User: The target is a TfoX/Sxy family protein from a Chloroflexota bacterium.

Target sequence: MAEHAMPSFSKSPPELAERFASVLDSYPQATRRKMFGYPAAFVGGNMATGLFRDRWVVRLPDDQVEAAKASGAESFEPAPGRRMKAFVLIPATDVEDDERIRGWVERGLAHAGSMPTKG

Starting minibinder: QEEEEEEEEEELEEALKEFKELWRDYEEFRRDADDDVIDMYFAIFDSFAKQLHKRFGVSYEFLFEVLQ

Computed backbone of the complex, before any changes:
Amino acid sequence: MAEHAMPSFSKSPPELAERFASVLDSYPQATRRKMFGYPAAFVGGNMATGLFRDRWVVRLPDDQVEAAKASGAESFEPAPGRRMKAFVLIPATDVEDDERIRGWVERGLAHAGSMPTKG
Amino acid sequence: QEEEEEEEEEELEEALKEFKELWRDYEEFRRDADDDVIDMYFAIFDSFAKQLHKRFGVSYEFLFEVLQ
């Protein structure tokens, strides 16, 4: 059932936001900033990972994006008709698994860390 | 009647405040973000503007002027 027509920036579930913070506490190389009011993490000024609504988003190099989708990650489309090719939605079942979510986050952090530093 | 009109005006004012804050966040990020992050902000920003137009009837021209 469709709700009101306002754009949805509904807050992430509190447990998800707390889990994001807890996981990112293990990675001091990441700088945490808000994007659209959601928690996000950057390395050298490049976005690595963050939350969007009730999903966890990660940035990956091109050669990993297709493999990620084959493993159940989904395309990230934050607005209708606008797919962000470099980003995927982490499978919800992987988010619940500590080892698997950390694997996704580490891949995103490594990718962002390999990119040219932003100012 | 007066309370109802006042509440509707307050809702629009809060939504415009959020719209301006999103623009301010974008302005901050675009100076040191890569093209993918900039594209993401613009796509979301455009979606927000469309919803403000739809919900409150404000024109897109008005919304662009608000950002000045």

Advisor: All structures and binding outcomes here are model predictions, so experiments could show something different.

User: The first step is F48Y, in the binder's second helix. How does it fare?

Advisor: It ranks about level with the starting design, which remains the current lead. Binder Phe48 rests against target Phe9, and tyrosine keeps that contact while also reaching Pro7. The added hydroxyl seems tolerated but brings no evident benefit.

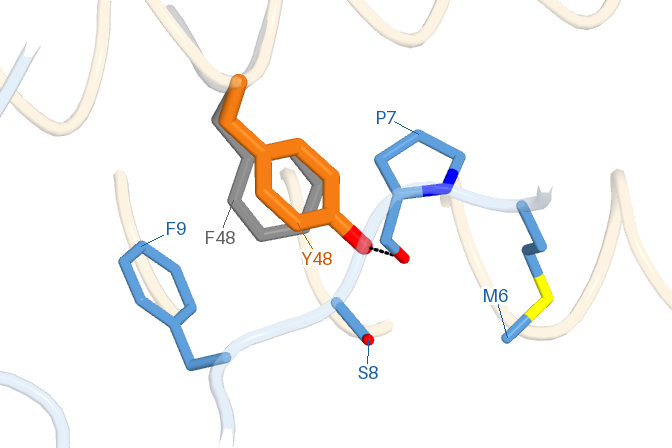
F48Y beside target Met6, Pro7 and Phe9, with the old side chain gray, the new one orange and target residues blue. The close-ups each come from a single predicted structure, whose polar contacts are dashed; the text goes by what most predictions agree on, which may be fewer bonds.

User: What about D39N, K54T and F56N, along the same helix?

Advisor: Predicted affinity is essentially unchanged, so none is kept. Binder position 39 only grazes the target, and position 54 makes no consistent contact with either side chain. Asn56 lies against target Met6 as Phe56 did, suggesting that an aromatic ring is not essential there.

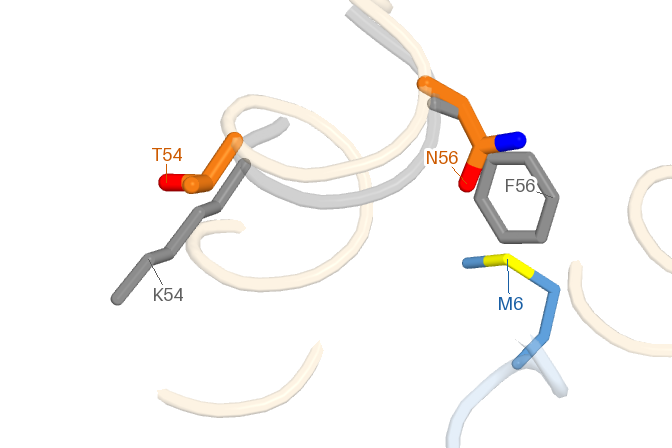
F56N and K54T with target Met6, the old binder overlaid on the new pose.

User: Next come F29Y in the first helix, and V37F, Y41F and I44T in the second.

Advisor: This design ranks far lower, with no reliable bound structure to inspect. In the current lead, binder Ile44 sits among target Phe9, Phe36, Phe52 and Pro78, a greasy patch that may suit polar threonine poorly. Binder Phe29, Val37 and Tyr41 all lie near target Met35, so larger side chains at 29 and 37 could also cause crowding. No single replacement can be blamed.

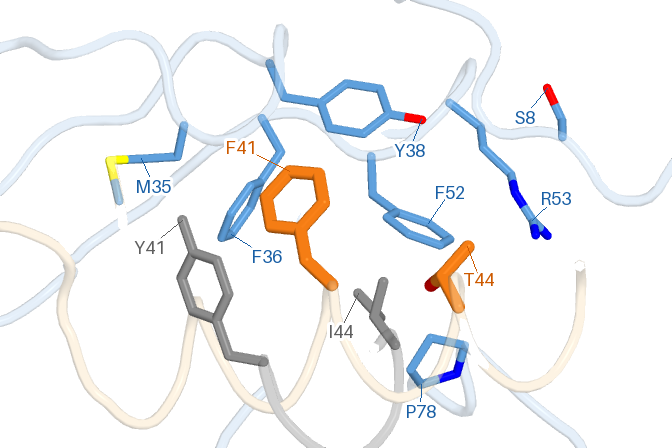
I44T and Y41F with target Met35, Phe36, Phe52 and Pro78.

User: What does D25E do in the first helix?

Advisor: It is predicted to bind better and becomes the current lead. Binder Asp25 had no stable contact, whereas Glu25 hydrogen-bonds to the backbone of target Phe36. The extra methylene probably lets the carboxylate reach that loop. Binder Val37 also settles against target Met35.

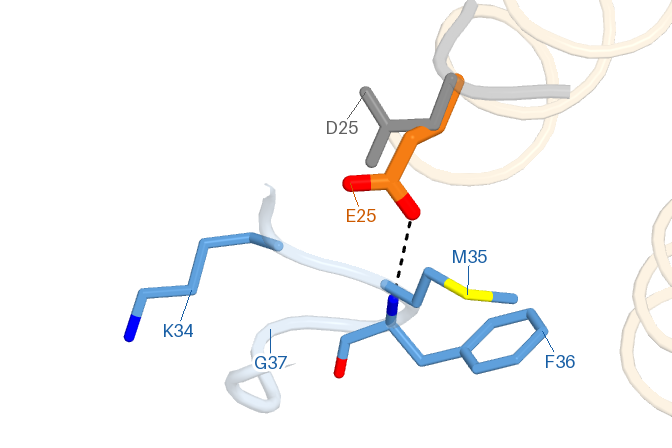
D25E beside target Lys34, Met35, Phe36 and Gly37.

User: How about Y41W, F42L, D46V and F48L, all in the second helix?

Advisor: Predicted affinity is lower, and the set is dropped. Binder Val46 cannot make the salt bridge that Asp46 had with target Arg82, and Trp41 keeps target Phe36 but loses Met35. Leu48 shifts from target Met6 to Phe9, while Leu42 gives up only a marginal contact. Binder Asp34 also loses its hydrogen bond to the target's Met47 backbone. The lost polar interactions may explain the decline.

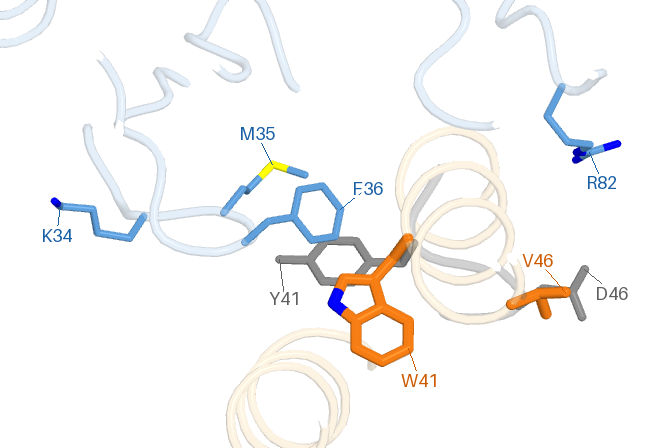
Y41W and D46V with target Met35, Phe36 and Arg82.

User: And E18S in the first helix, D34T in the connecting loop, and D46N and R55S in the second helix?

Advisor: The combination ranks much lower and yields no trustworthy pose. In the current lead, binder Asp34 pairs with target Arg59 and hydrogen-bonds to the Met47 backbone. Binder Asp46 pairs with target Arg82, and binder Arg55 bonds to the backbone of target Ala5, while Glu18 has no regular partner. Removing both aspartate charges opposite arginines is a plausible cause.

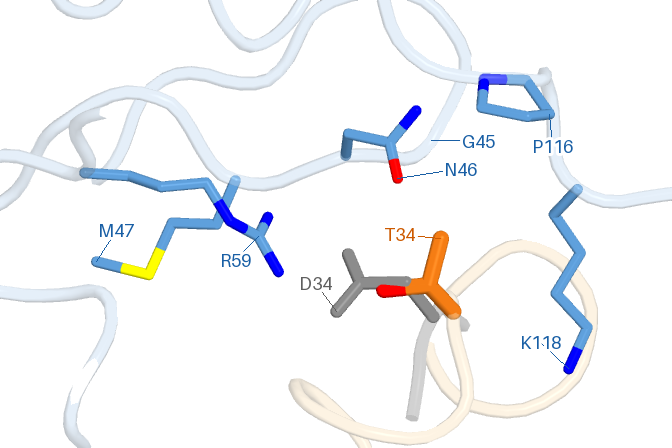
D34T with target Gly45, Asn46, Met47, Arg59 and Lys118.

User: What happens with D32K and A33V in the loop, plus S47Y and Q51A in the second helix?

Advisor: The design ranks higher, and all four replacements enter the current lead. Binder Ser47 only skimmed the target, but Tyr47 lies against its Pro7, Ala79 and Pro80, and aromatic rings generally pack well on proline. Binder Val33 gains target Phe42, Ala51 touches target Met6 and Pro7, and Asp34 adds a backbone hydrogen bond with target Gly45. Against that, binder Lys32 brings a positive charge near target Arg33, and binder Phe29 loses target Met35 and Phe42. The new nonpolar packing may outweigh these costs, though credit cannot be divided.

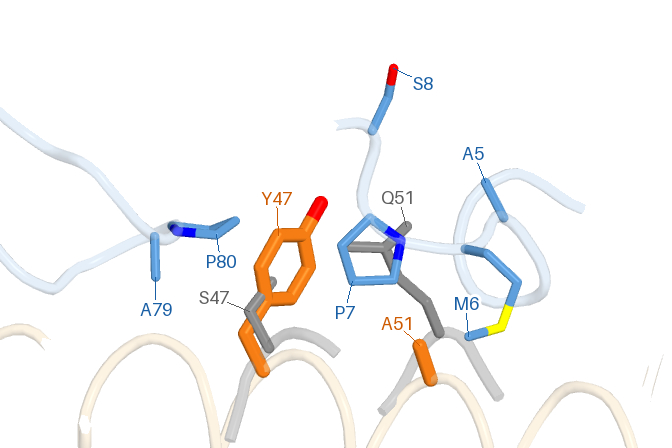
Q51A and S47Y with target Met6, Pro7, Ala79 and Pro80.

User: Take E25S in the first helix with I44V and Y47D in the second.

Advisor: That is predicted to bind far worse. Binder Ser25 loses the hydrogen bond to target Phe36, probably because it is too short. Asp47 exchanges the tyrosine's proline contacts for a salt bridge with target Arg53, and Val44 touches target Phe52 in place of Pro78. Binder Asp36 and Met40 also leave target Phe87. The new charge pair apparently cannot make up for these losses.

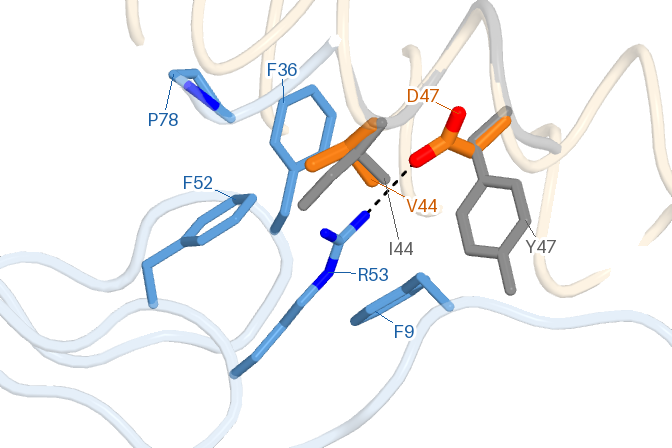
I44V and Y47D with target Phe9, Phe36, Arg53 and Pro78, the old binder overlaid on the new pose.

User: What of F29Y in the first helix, D34F in the loop, and Y47F and K54D in the second helix?

Advisor: Predicted affinity is far lower, and the binder's placement is uncertain. Binder Asp34 had engaged target Gly45, Asn46, Met47, Arg59 and Lys118, and a bulky, uncharged phenylalanine seems a poor match for that polar site. Y47F keeps its ring and Lys54 was peripheral, making those less likely causes. F29Y, beside target Arg33, was also in an earlier set that ranked far lower, so it may contribute.

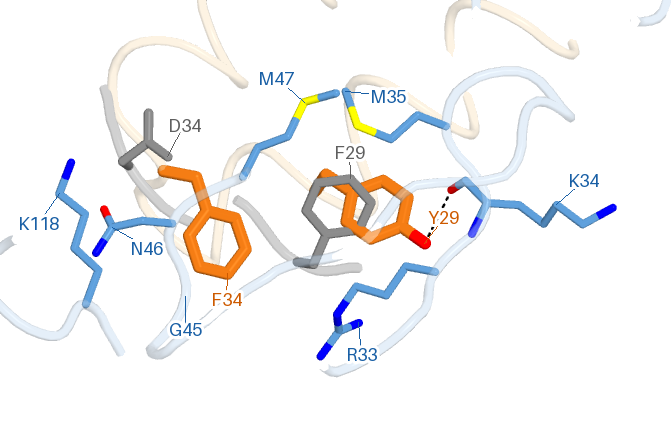
D34F and F29Y with target Arg33, Gly45, Met47 and Lys118.

User: How do V33A in the loop and D36E and I44V in the second helix compare?

Advisor: Together they rank lower than the current lead. Binder Ala33 no longer reaches target Phe42, and Glu36 stays against target Arg59 and Phe87 but lacks the aspartate's salt bridge. Val44 keeps the same neighbors as Ile44. Binder Asp34 also loses its bond to target Gly45, so the fit around the loop may be the problem, despite a new salt bridge from binder Glu28 to target Arg33.

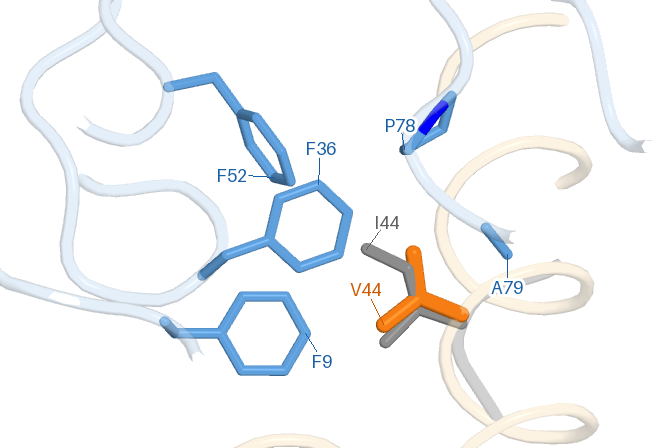
I44V among target Phe9, Phe36, Phe52 and Pro78.

User: And A43V alone, in the second helix?

Advisor: The ranking hardly moves, so Ala43 stays. Both binder side chains lean on target Arg82, and the larger valine finds no new partner. Farther off, binder Arg55 loses touch with target His4.

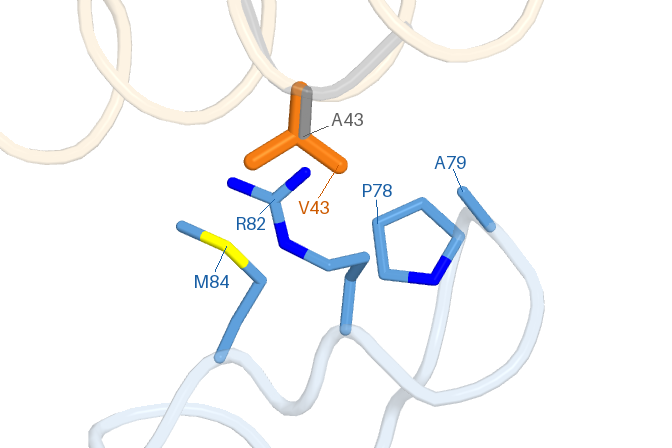
A43V beside target Pro78, Ala79, Arg82 and Met84.

User: What about E18Y and E25R in the first helix, with R31F in the loop?

Advisor: This one is predicted to bind much worse. Binder Tyr18 gains packing against target Phe9, and position 31 stays marginal, but Arg25 loses the hydrogen bond to target Phe36. Arginine cannot stand in for a carboxylate as an acceptor, and it may be repelled by nearby target Lys34. That makes E25R the likeliest cause.

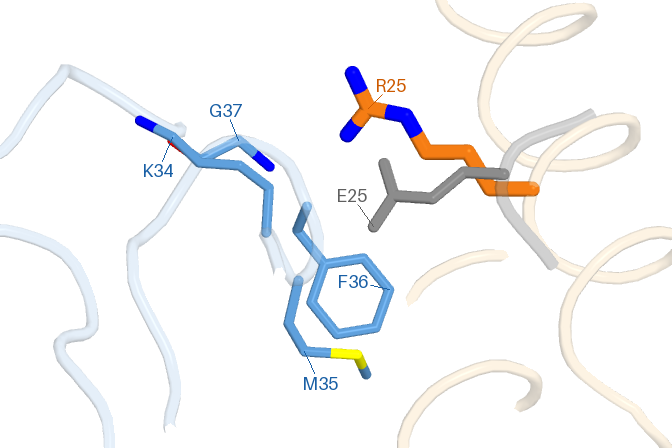
E25R beside target Lys34, Met35, Phe36 and Gly37.

User: Next are F29V in the first helix, and D39K and F48L in the second.

Advisor: Predicted affinity is higher, and all three join the current lead. Binder Val29 now only brushes target Arg33, Lys39 stays peripheral, and Leu48 keeps target Pro7 and Phe9 while leaving Met6. The gains lie elsewhere: binder Asp36 meets target Met84, Met40 meets target Met47, and Tyr47 meets target Phe9. Smaller side chains may let the helix seat more closely, but that is uncertain, and F48L also appeared in a set that ranked lower.

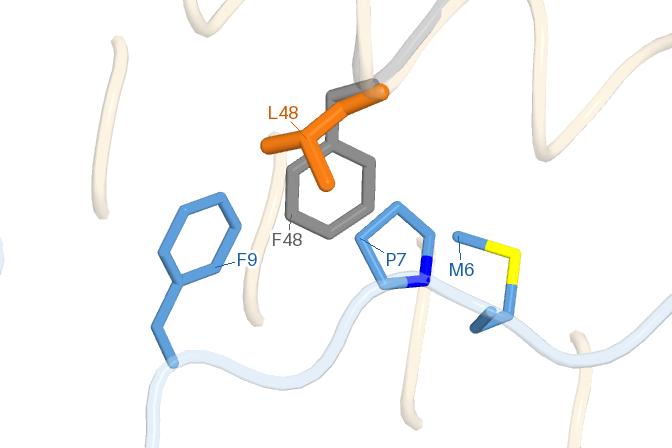
F48L beside target Met6, Pro7 and Phe9.

User: What does A43I do in the second helix?

Advisor: It ranks about the same and is not kept. Binder Ile43 extends beyond target Arg82 to Pro78, Ala79 and Met84, while binder Asp34 loses target Lys118. As with valine, there seems to be room here, but filling it brings no predicted gain.

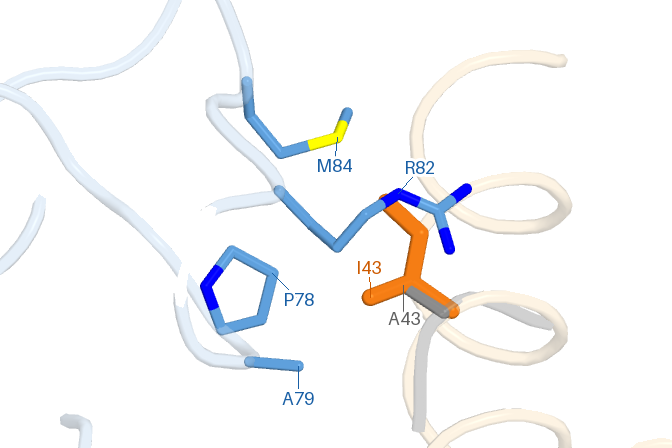
A43I beside target Pro78, Ala79, Arg82 and Met84.

User: How about A15F in the first helix, with M40Y, F42W and R55Y in the second?

Advisor: The design is predicted to bind worse. Binder Tyr40 gains target Met35 and Pro78 but gives up Met84 and Phe87, and binder Val33 and Val37 come away from target Phe42. A rigid ring may fit this pocket less well than flexible methionine. Binder Phe15 and Tyr55 both lie on target Met6, evidently without compensating, and Trp42 finds no lasting contact.

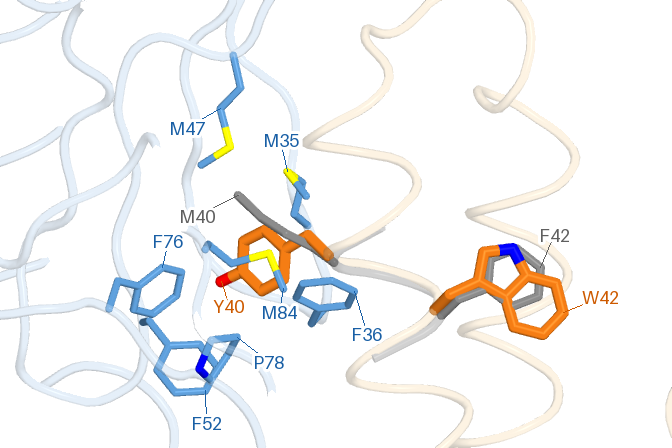
M40Y and F42W with target Met35, Phe36, Met47, Phe76 and Met84.

User: And A15M and L22Q in the first helix, K32H in the loop and V37L in the second helix?

Advisor: They rank far lower. Binder Met15 adds packing on target Met6 and Pro7, His32 remains marginal, and Gln22 puts a polar group against target Phe36 where leucine was. Leu37 keeps target Met35, Phe42 and Met47, but nearby binder Asp34 loses its hydrogen bonds to target Gly45 and Met47. The larger leucine may displace the loop, though this is not tested alone.

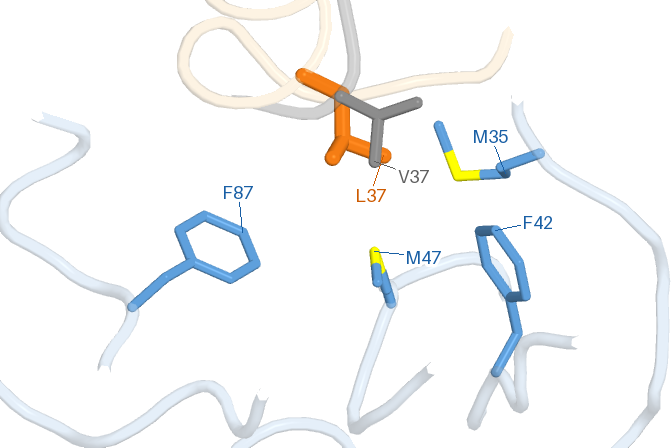
V37L among target Met35, Phe42, Met47 and Phe87.

User: Which design is best overall, and what does this target want?

Advisor: The current lead is best, ranking far higher than the start with a confidently predicted interface. It carries D25E, F29V, D32K, A33V, D39K, S47Y, F48L and Q51A.

Final sequence: QEEEEEEEEEELEEALKEFKELWREYEEVRRKVDDDVIKMYFAIFDYLAKALHKRFGVSYEFLFEVLQ

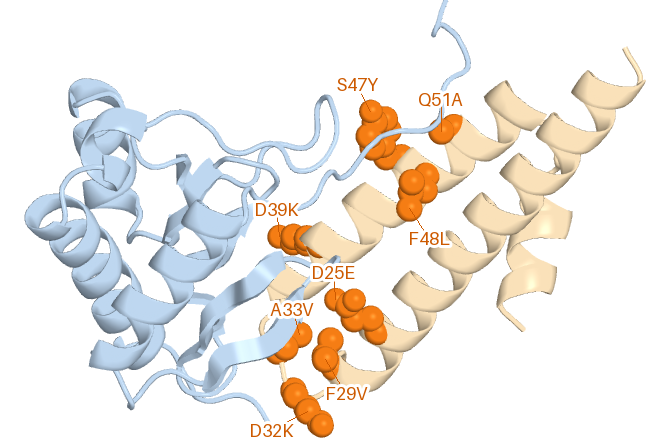
The final complex, with the target pale blue, the binder pale orange and side chains that differ from the start as orange spheres.

The predictions favor a nonpolar face on the binder's second helix: Val37 against target Met35, Phe42 and Met47, flexible Met40 against Phe76, Met84 and Phe87, and Ile44 against Phe9, Phe36 and Pro78. Binder Leu22 and Tyr41 help cover target Phe36, and Val33 covers Phe42. Toward the target's N-terminus and its Pro80 loop, they favor an aromatic ring at binder position 47, alongside Leu48 and Ala51.

Around that core they favor well-placed acids: binder Glu25 for the target's Phe36 backbone, Asp34 and Asp36 for target Arg59, and Asp46 for target Arg82. Only Glu25's benefit is isolated, so the other preferences are inferred from combined replacements.

The predictions argue against removing those acids, putting polar residues at binder positions 22 or 44, or enlarging 37 and 40. Extra bulk at 43 makes little difference, so a larger contact area alone need not raise predicted affinity.